Designing a minibinder against a DUF3658 domain-containing protein

The target is a DUF3658 domain-containing protein from Xanthomonadaceae, possibly a single domain of it: MSDSQYEPADAAPDEAALKRIAALRPEQLQAIDAVLMNACDGQWRKVASVVGRAMGCIPDRVPGIPDGFYAARVSGLVARGLLESQGDLSRMRYSEVRLTMKPAGSV

The starting design is a minibinder of 86 residues: SKTIILEVEVDGDDTRQRSDDKKDLIKVYLGDKEMFILINGEFVASASVDQDKDGNVTAEIKNVDPYATVTFEVVGNIITFTIILN

In silico complex, binder last:
Amino acid sequence: MSDSQYEPADAAPDEAALKRIAALRPEQLQAIDAVLMNACDGQWRKVASVVGRAMGCIPDRVPGIPDGFYAARVSGLVARGLLESQGDLSRMRYSEVRLTMKPAGSV
Amino acid sequence: SKTIILEVEVDGDDTRQRSDDKKDLIKVYLGDKEMFILINGEFVASASVDQDKDGNVTAEIKNVDPYATVTFEVVGNIITFTIILN
């Protein structure tokens, strides 16, 4: 068993973070998703790396929105079929994603 | 302002860390030759990190949060960051 068994899933947002998340507008969510997608390519990348790169690159980053929320957006992108995943998406240090390799026009 | 000393030992994609700041939750993510420092879930800095066959690390700061100042020194496979939060 690895250290991850005693480390819980990515931390849940605290009360202040939940309020800031609830105040995010659709265009801000789209901007987060866009930087997350831009941090991915056809190679398997650790979700933590994708999240870190997105948070460092997003213009006008909203303060108080934690890395765990960005990881939740990654899970949403996987559920929408935009990303493929392997590993445990509830733990961004132990999961990987890559761009879905579908041909253009298949959606 | 607050000054934090964060020591990160690099072994491939694995890291071990210690810090003089026991109050904050400091996360270090390393993957794809890029290191990310987060404090209490907030992005602070990123650095490119490379490790040669002898284990010696080189690093270059890439992005830093506007309200932080980050410098570092490398000795062998250990990066010691000095982080100033304003």

The site combines helical surface with neighbouring loops. Target Ala48, Ser49, Gly52, Met55, Gly56 and Met92 offer small or nonpolar groups, while target Arg45, Arg53, Arg61, Arg93 and Asp67 supply charge. The binder meets them mainly with strands 3 to 5, presenting Tyr29, Phe36, Leu38 and Phe43. Its Lys27 pairs with target Asp67, its Asp32 with target Arg45, its Glu34 with target Arg53, and its Glu42 and Asp65 with target Arg61.

Each round makes an edit to the baseline, the best design so far, and is judged against it. All structures and outcomes here come from computational prediction, not from laboratory measurement.

Round 1. Y29Q replaces a strand 3 tyrosine that rests against target Ala48, Met92 and Arg93 and hydrogen-bonds to target Asp67. Predicted binding is weaker, and the starting design remains the baseline. The binder adopts a different pose, with Gln29 against target Leu18. Glutamine can form hydrogen bonds, but probably lacks the reach and broad surface to do the tyrosine's job.

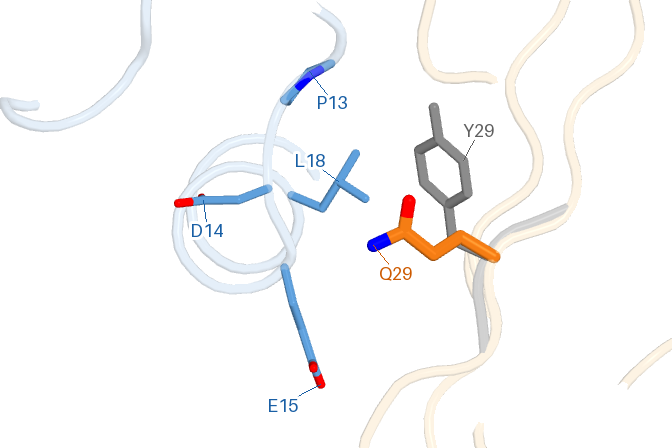
Y29Q near target Pro13, Asp14, Glu15 and Leu18, with the old binder laid onto the new pose, the old side chain in gray, the new one in orange and target residues in blue. Only one of the repeated predictions is pictured each time, with dashes for its possible hydrogen bonds; a bond that most other predictions lack is treated as absent in the text.

Round 2. E42G removes a strand 5 side chain that forms a salt bridge with target Arg61 and a hydrogen bond to the backbone of target Gly64. The result is a large predicted loss, so Glu42 stays. The variant cannot be placed on the target with confidence. Losing the carboxylate is a likely cause, and the flexibility of glycine may also loosen the strand.

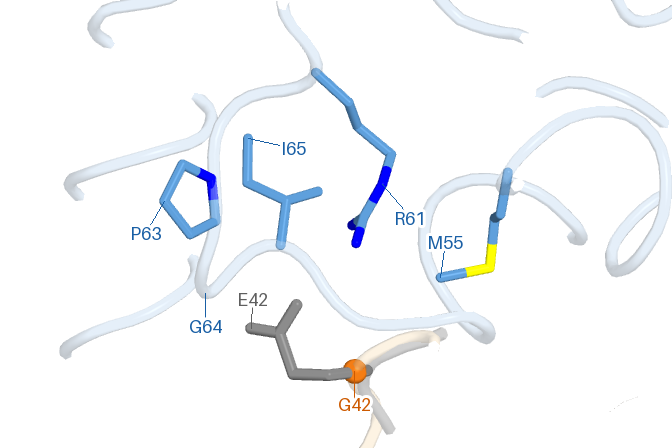
E42G with target Met55, Arg61, Pro63, Gly64 and Ile65.

Round 3. L38F puts an aromatic ring on strand 4, where leucine touches target Met55 and Asp67. The modelled interface deteriorates, and the edit is dropped. Phe38 touches the same residues, and binder Asp14 gains a salt bridge with target Arg93. These contacts do not explain the loss, though the ring may be too bulky for the space.

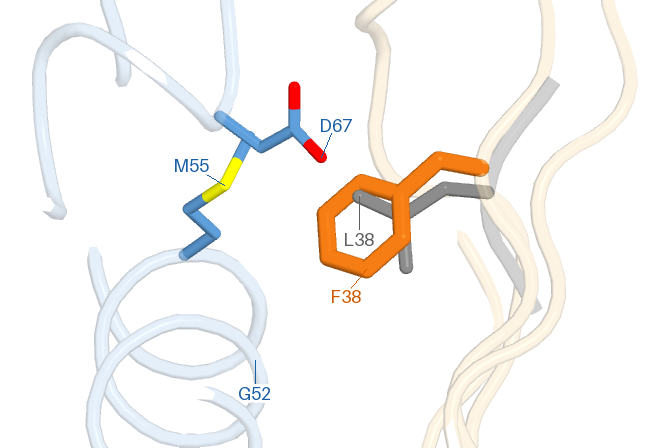
L38F with target Gly52, Met55 and Asp67.

Round 4. F36Y adds a hydroxyl to the strand 4 ring lying over target Ser49, Gly52 and Arg53. The variant is expected to be a weaker binder and is set aside. Tyr36 keeps the same neighbours, so the cause is not evident. One possibility is that its hydroxyl gives up water without finding a partner.

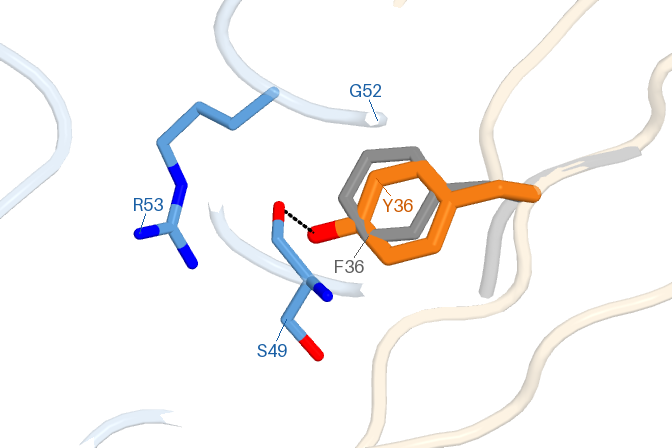
F36Y beside target Ser49, Gly52 and Arg53.

Round 5. G31D adds an acidic side chain to strand 3, at a glycine that only grazes target Ser49. Predicted binding is essentially unchanged, and the baseline keeps Gly31. Asp31 lies against target Lys46 and Ser49 and hydrogen-bonds to the backbone of that lysine. The new contacts may be offset by the cost of replacing glycine, which allows backbone shapes that other residues resist.

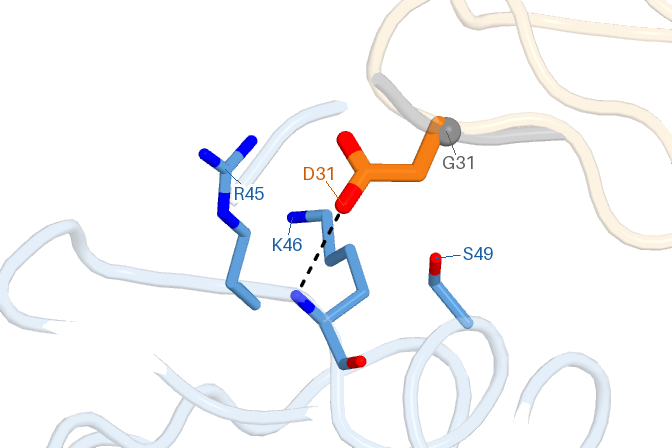
G31D with target Arg45, Lys46 and Ser49.

Round 6. K27N exchanges the strand 3 lysine, salt-bridged to target Asp67, for a short neutral amide. This is predicted to destabilize the complex greatly, and Lys27 is retained. No reliable pose emerges. The simplest inference is that the target aspartate favors a positive partner with enough length to reach it.

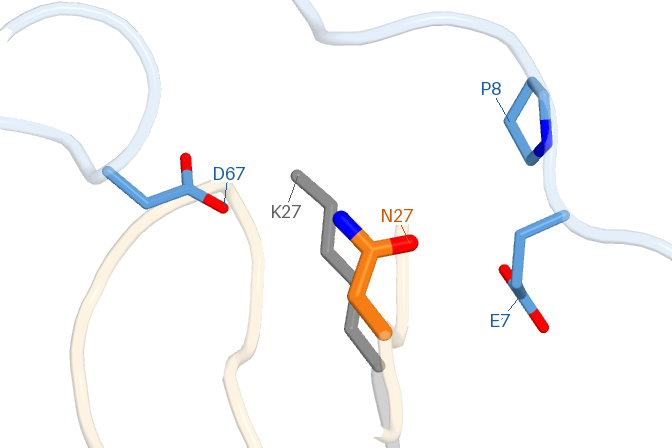
K27N with target Glu7, Pro8 and Asp67.

Round 7. F36Q substitutes a flexible polar side chain for the ring covering target Ser49, Gly52 and Arg53. Predicted binding is much weaker, so Phe36 remains. The binder's position becomes uncertain. A glycine in a helix leaves a shallow patch that a flat ring can cover, and together with round 4 this suggests that the patch prefers a wholly nonpolar ring.

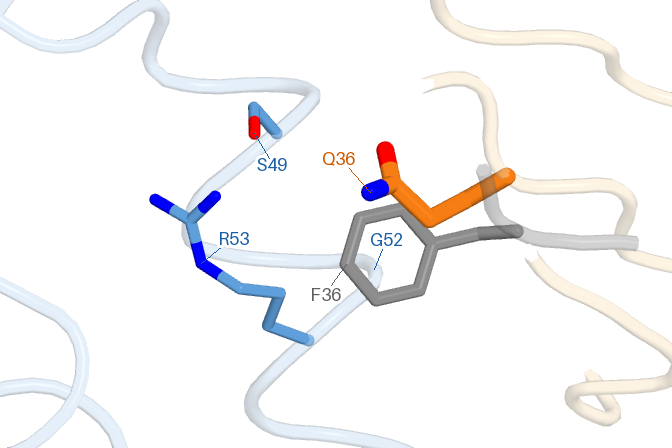
F36Q beside target Ser49, Gly52 and Arg53.

Round 8. L30Q places a polar amide on strand 3, where leucine makes only marginal contact with target Lys46 and Ser49. The modelled interface improves greatly, and this variant becomes the baseline. Gln30 is just as peripheral as the leucine, so direct contacts do not account for the gain. The edit may instead act on the shape of the strand and how it presents its neighbours.

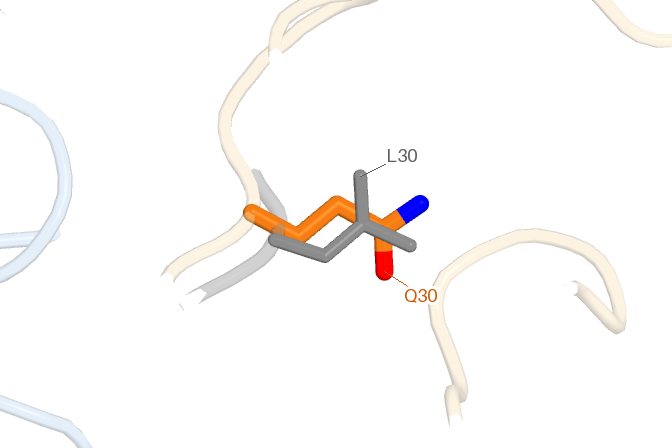
L30Q, with no target residue near enough to be drawn.

Round 9. Y29A, made on the L30Q baseline, strips away the ring that meets target Ala48, Met92 and Arg93, along with the hydrogen bond to target Asp67. The outcome is a predicted loss, and Tyr29 stays. Ala29 reaches only target Ala48. Binder Lys27 now leans on target Met92 and Arg93, while binder Asp65 loses its salt bridge with target Arg61. The lysine may partly cover the vacated surface without replacing the ring.

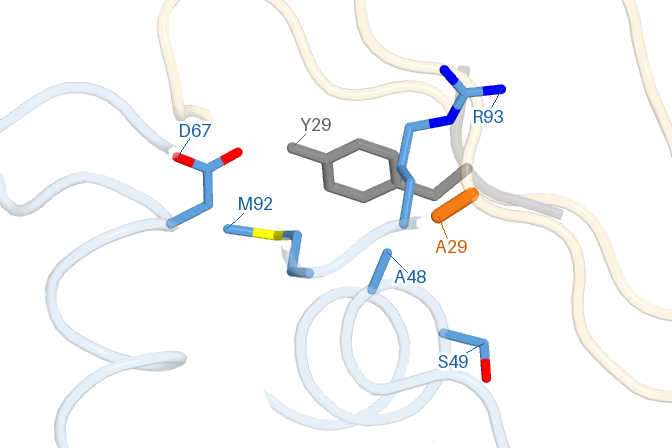
Y29A with target Ala48, Ser49, Asp67, Met92 and Arg93.

Round 10. F43T changes a strand 5 phenylalanine that sits against target Met55 and Gly56 and, in this baseline, makes a backbone hydrogen bond to target Arg61. The variant is expected to be a far weaker binder and is discarded. It has no dependable placement on the target. Threonine suits strands well, but is probably too small and polar to cover this patch.

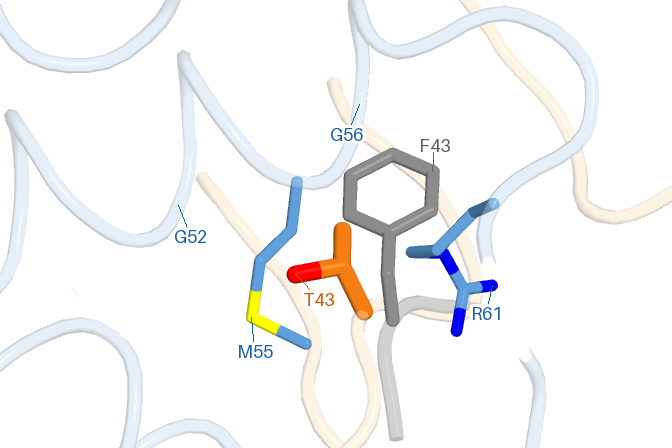
F43T laid onto the earlier design's pose, with target Gly52, Met55, Gly56 and Arg61.

Round 11. G31E introduces a long acidic side chain at the glycine that brushes target Ser49. The modelled interface deteriorates sharply, and the baseline stands. There is no trustworthy pose from which to read contacts. Although the target carries positive charge nearby, glutamate may crowd this spot or strain the binder's backbone.

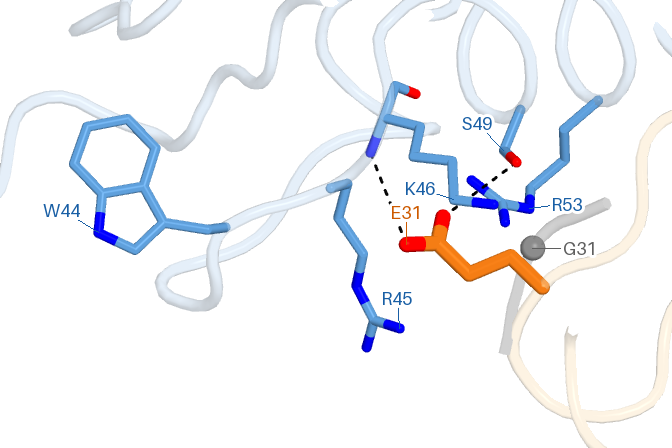
G31E with target Trp44, Arg45, Lys46, Ser49 and Arg53.

Round 12. G31D returns, now next to binder Gln30, again replacing a glycine in faint contact with target Ser49. This time there is a large predicted loss, and Gly31 is kept. Asp31 touches target Lys46 and Ser49, with hydrogen bonds to the lysine's backbone and to the serine, none of which explains the decline. Since the edit is neutral beside Leu30, the benefit of Gln30 may depend on an adjacent glycine. An edit's effect need not transfer between backgrounds.

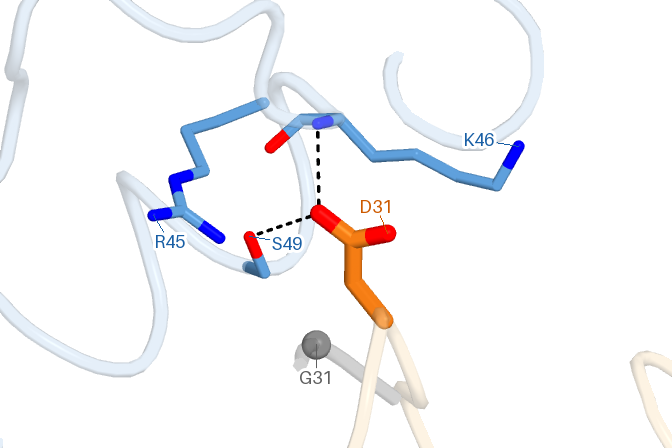
G31D beside target Arg45, Lys46 and Ser49.

Round 13. G41N alters a loop glycine whose backbone hydrogen-bonds to the backbone of target Asp67. Predicted binding is stronger, and the baseline becomes L30Q+G41N. Asn41 preserves that bond and adds contact with target Pro66, while binder Glu42 settles against target Gly64. Asparagine tolerates many of the turn conformations available to glycine, so it plausibly adds surface without distorting the loop.

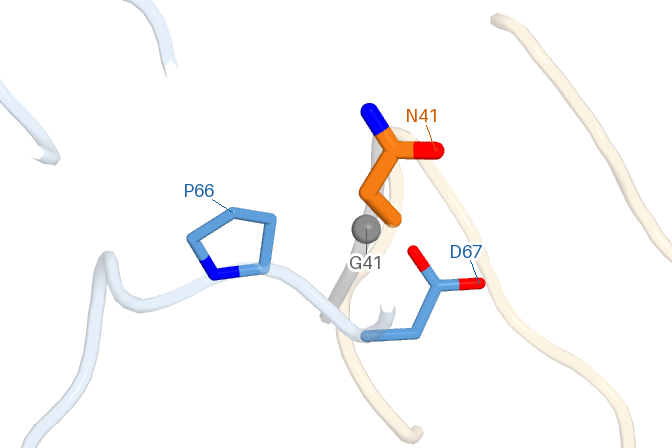
G41N with target Pro66 and Asp67.

Round 14. Y29Q is repeated on the new baseline, where the tyrosine still contacts target Ala48, Met92 and Arg93 and bonds to target Asp67. The edit is predicted to destabilize the complex severely and is not kept. No pose is assigned with confidence. The accumulated edits apparently do not relieve the need for this ring.

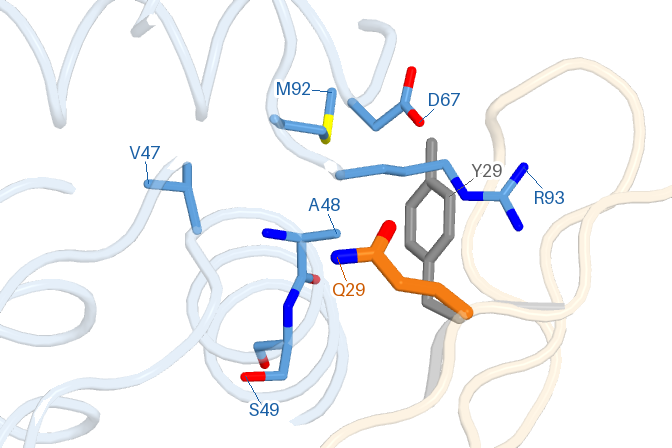
Y29Q laid onto the earlier design's pose, with target Ala48, Asp67, Met92 and Arg93.

Round 15. F43M trades the ring over target Met55 and Gly56 for a flexible nonpolar chain. Predicted binding is far weaker, and Phe43 stays. As with threonine, the binder's placement is unresolved. Hydrophobicity alone seems insufficient, which points to the flat, rigid shape of phenylalanine.

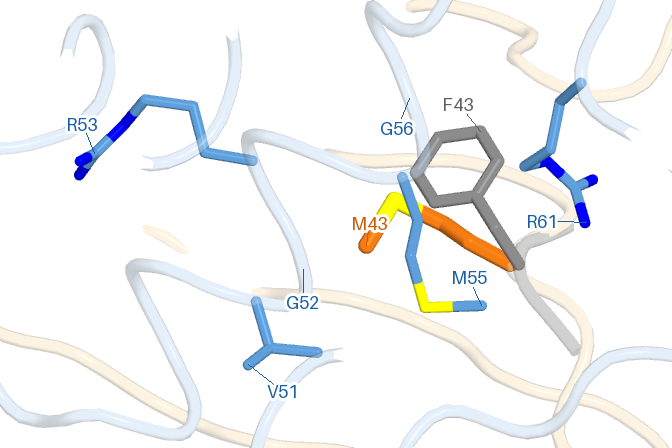
F43M laid onto the earlier design's pose, with target Gly52, Met55, Gly56 and Arg61.

Round 16. N41K brings a positive charge to the loop position that touches target Pro66 and shares a backbone hydrogen bond with target Asp67. A large predicted loss follows, so Asn41 is retained. Lys41 still meets target Pro66 and forms a salt bridge with target Asp14, but the backbone bond disappears, as does the packing of binder Glu42 against target Gly64. The close fit of the loop probably matters more than the added charge pair.

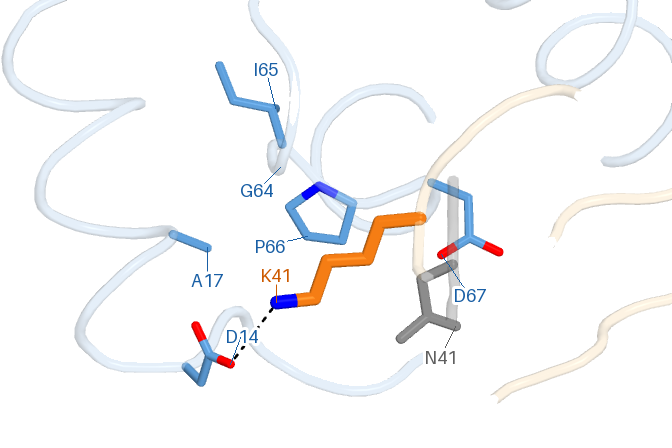
N41K with target Asp14, Gly64, Pro66 and Asp67.

Round 17. K27M keeps a long side chain but removes the charge that pairs with target Asp67. The variant is expected to be a much weaker binder, and the baseline is unchanged. It yields no convincing pose. With both asparagine and methionine faring poorly, positive charge is the likely requirement here.

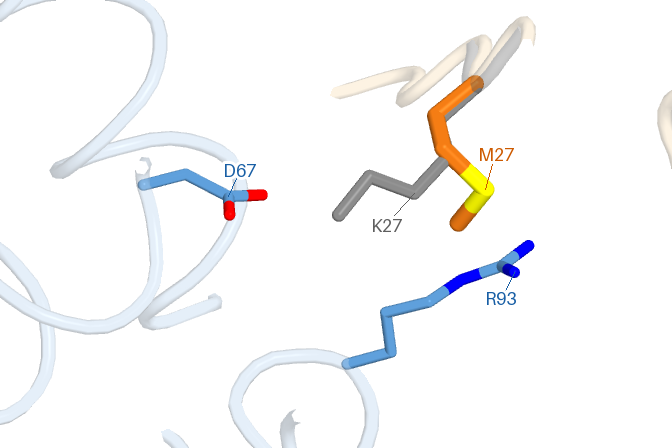
K27M laid onto the earlier design's pose, with target Asp67 and Arg93.

Round 18. L38I moves the branch point of a strand 4 side chain that, in this baseline, rests against target Asp67. The edit is predicted to stabilize the complex and joins the baseline. Ile38 has the same partner, so the contacts offer no explanation. Isoleucine favors strand conformations and may steady this segment without the extra bulk of phenylalanine.

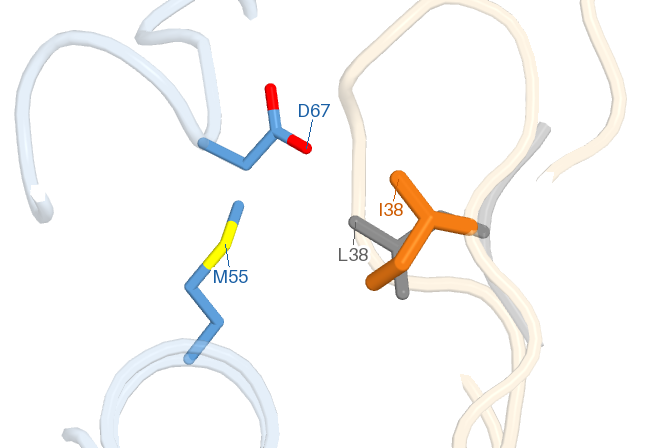
L38I with target Met55 and Asp67.

Round 19. Y29M puts a flexible nonpolar chain in place of the tyrosine that lies against target Ala48, Met92 and Arg93 and hydrogen-bonds to target Asp67. The modelled interface deteriorates greatly, and Tyr29 is kept. The pose shifts, and Met29 touches target Ala48, Val51, Asp67 and Met92 without that hydrogen bond. Binder Lys27 and Ile38 gain packing against target Asp67 and Met55 respectively, and binder Glu34 bonds to target Ser49. However, binder Asp32 loses its salt bridge with target Arg45, and the backbone bonds from binder Val28 to target Arg93 and from binder Asn41 to target Asp67 break. Tyrosine probably holds the binder in the alignment these interactions need.

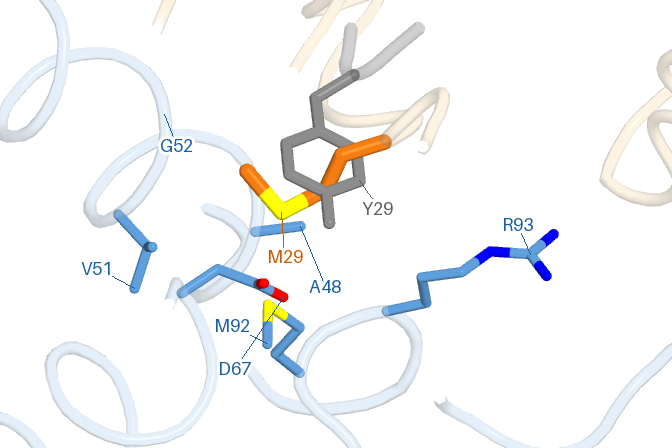
Y29M with target Ala48, Val51, Asp67, Met92 and Arg93.

The best design overall is L30Q+L38I+G41N: SKTIILEVEVDGDDTRQRSDDKKDLIKVYQGDKEMFIIINNEFVASASVDQDKDGNVTAEIKNVDPYATVTFEVVGNIITFTIILN

Its interface is modelled with confidence, and it is expected to be a much stronger binder than the starting design.

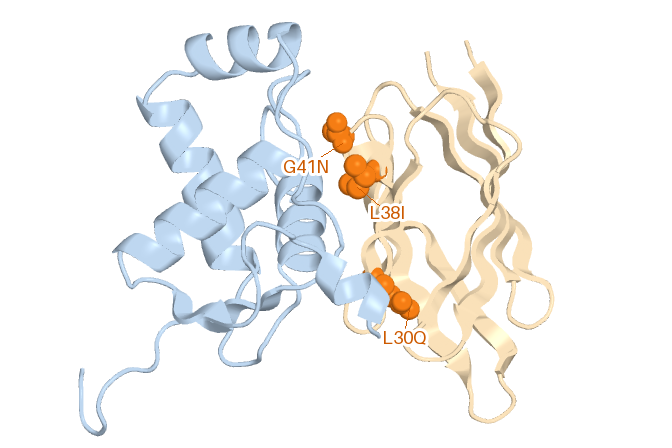
The whole final complex, with the target in pale blue, the binder in pale orange and the side chains of L30Q+L38I+G41N as orange spheres.

For this target, the predictions favor an aromatic core on the binder's strands. Tyr29 covers target Ala48, Met92 and Arg93 while bonding to target Asp67, and Phe36 and Phe43 lie over the helical surface at target Gly52 and Gly56. Around that core they favor complementary charges, above all binder Lys27 facing target Asp67 and binder Glu42 facing target Arg61. Binder Asp32, Glu34 and Asp65 also pair with target arginines, though no round tests them directly.

The predicted gains lie beside these anchors: glutamine at binder position 30, isoleucine at 38, and asparagine at 41, which meets target Pro66 while preserving the backbone bond to target Asp67. The predictions argue against smaller or more flexible replacements for the aromatics, a hydroxyl on Phe36, a ring at 38, lysine at 41, removal of the charge at 27 or 42, and an acidic residue at 31 once Gln30 is present.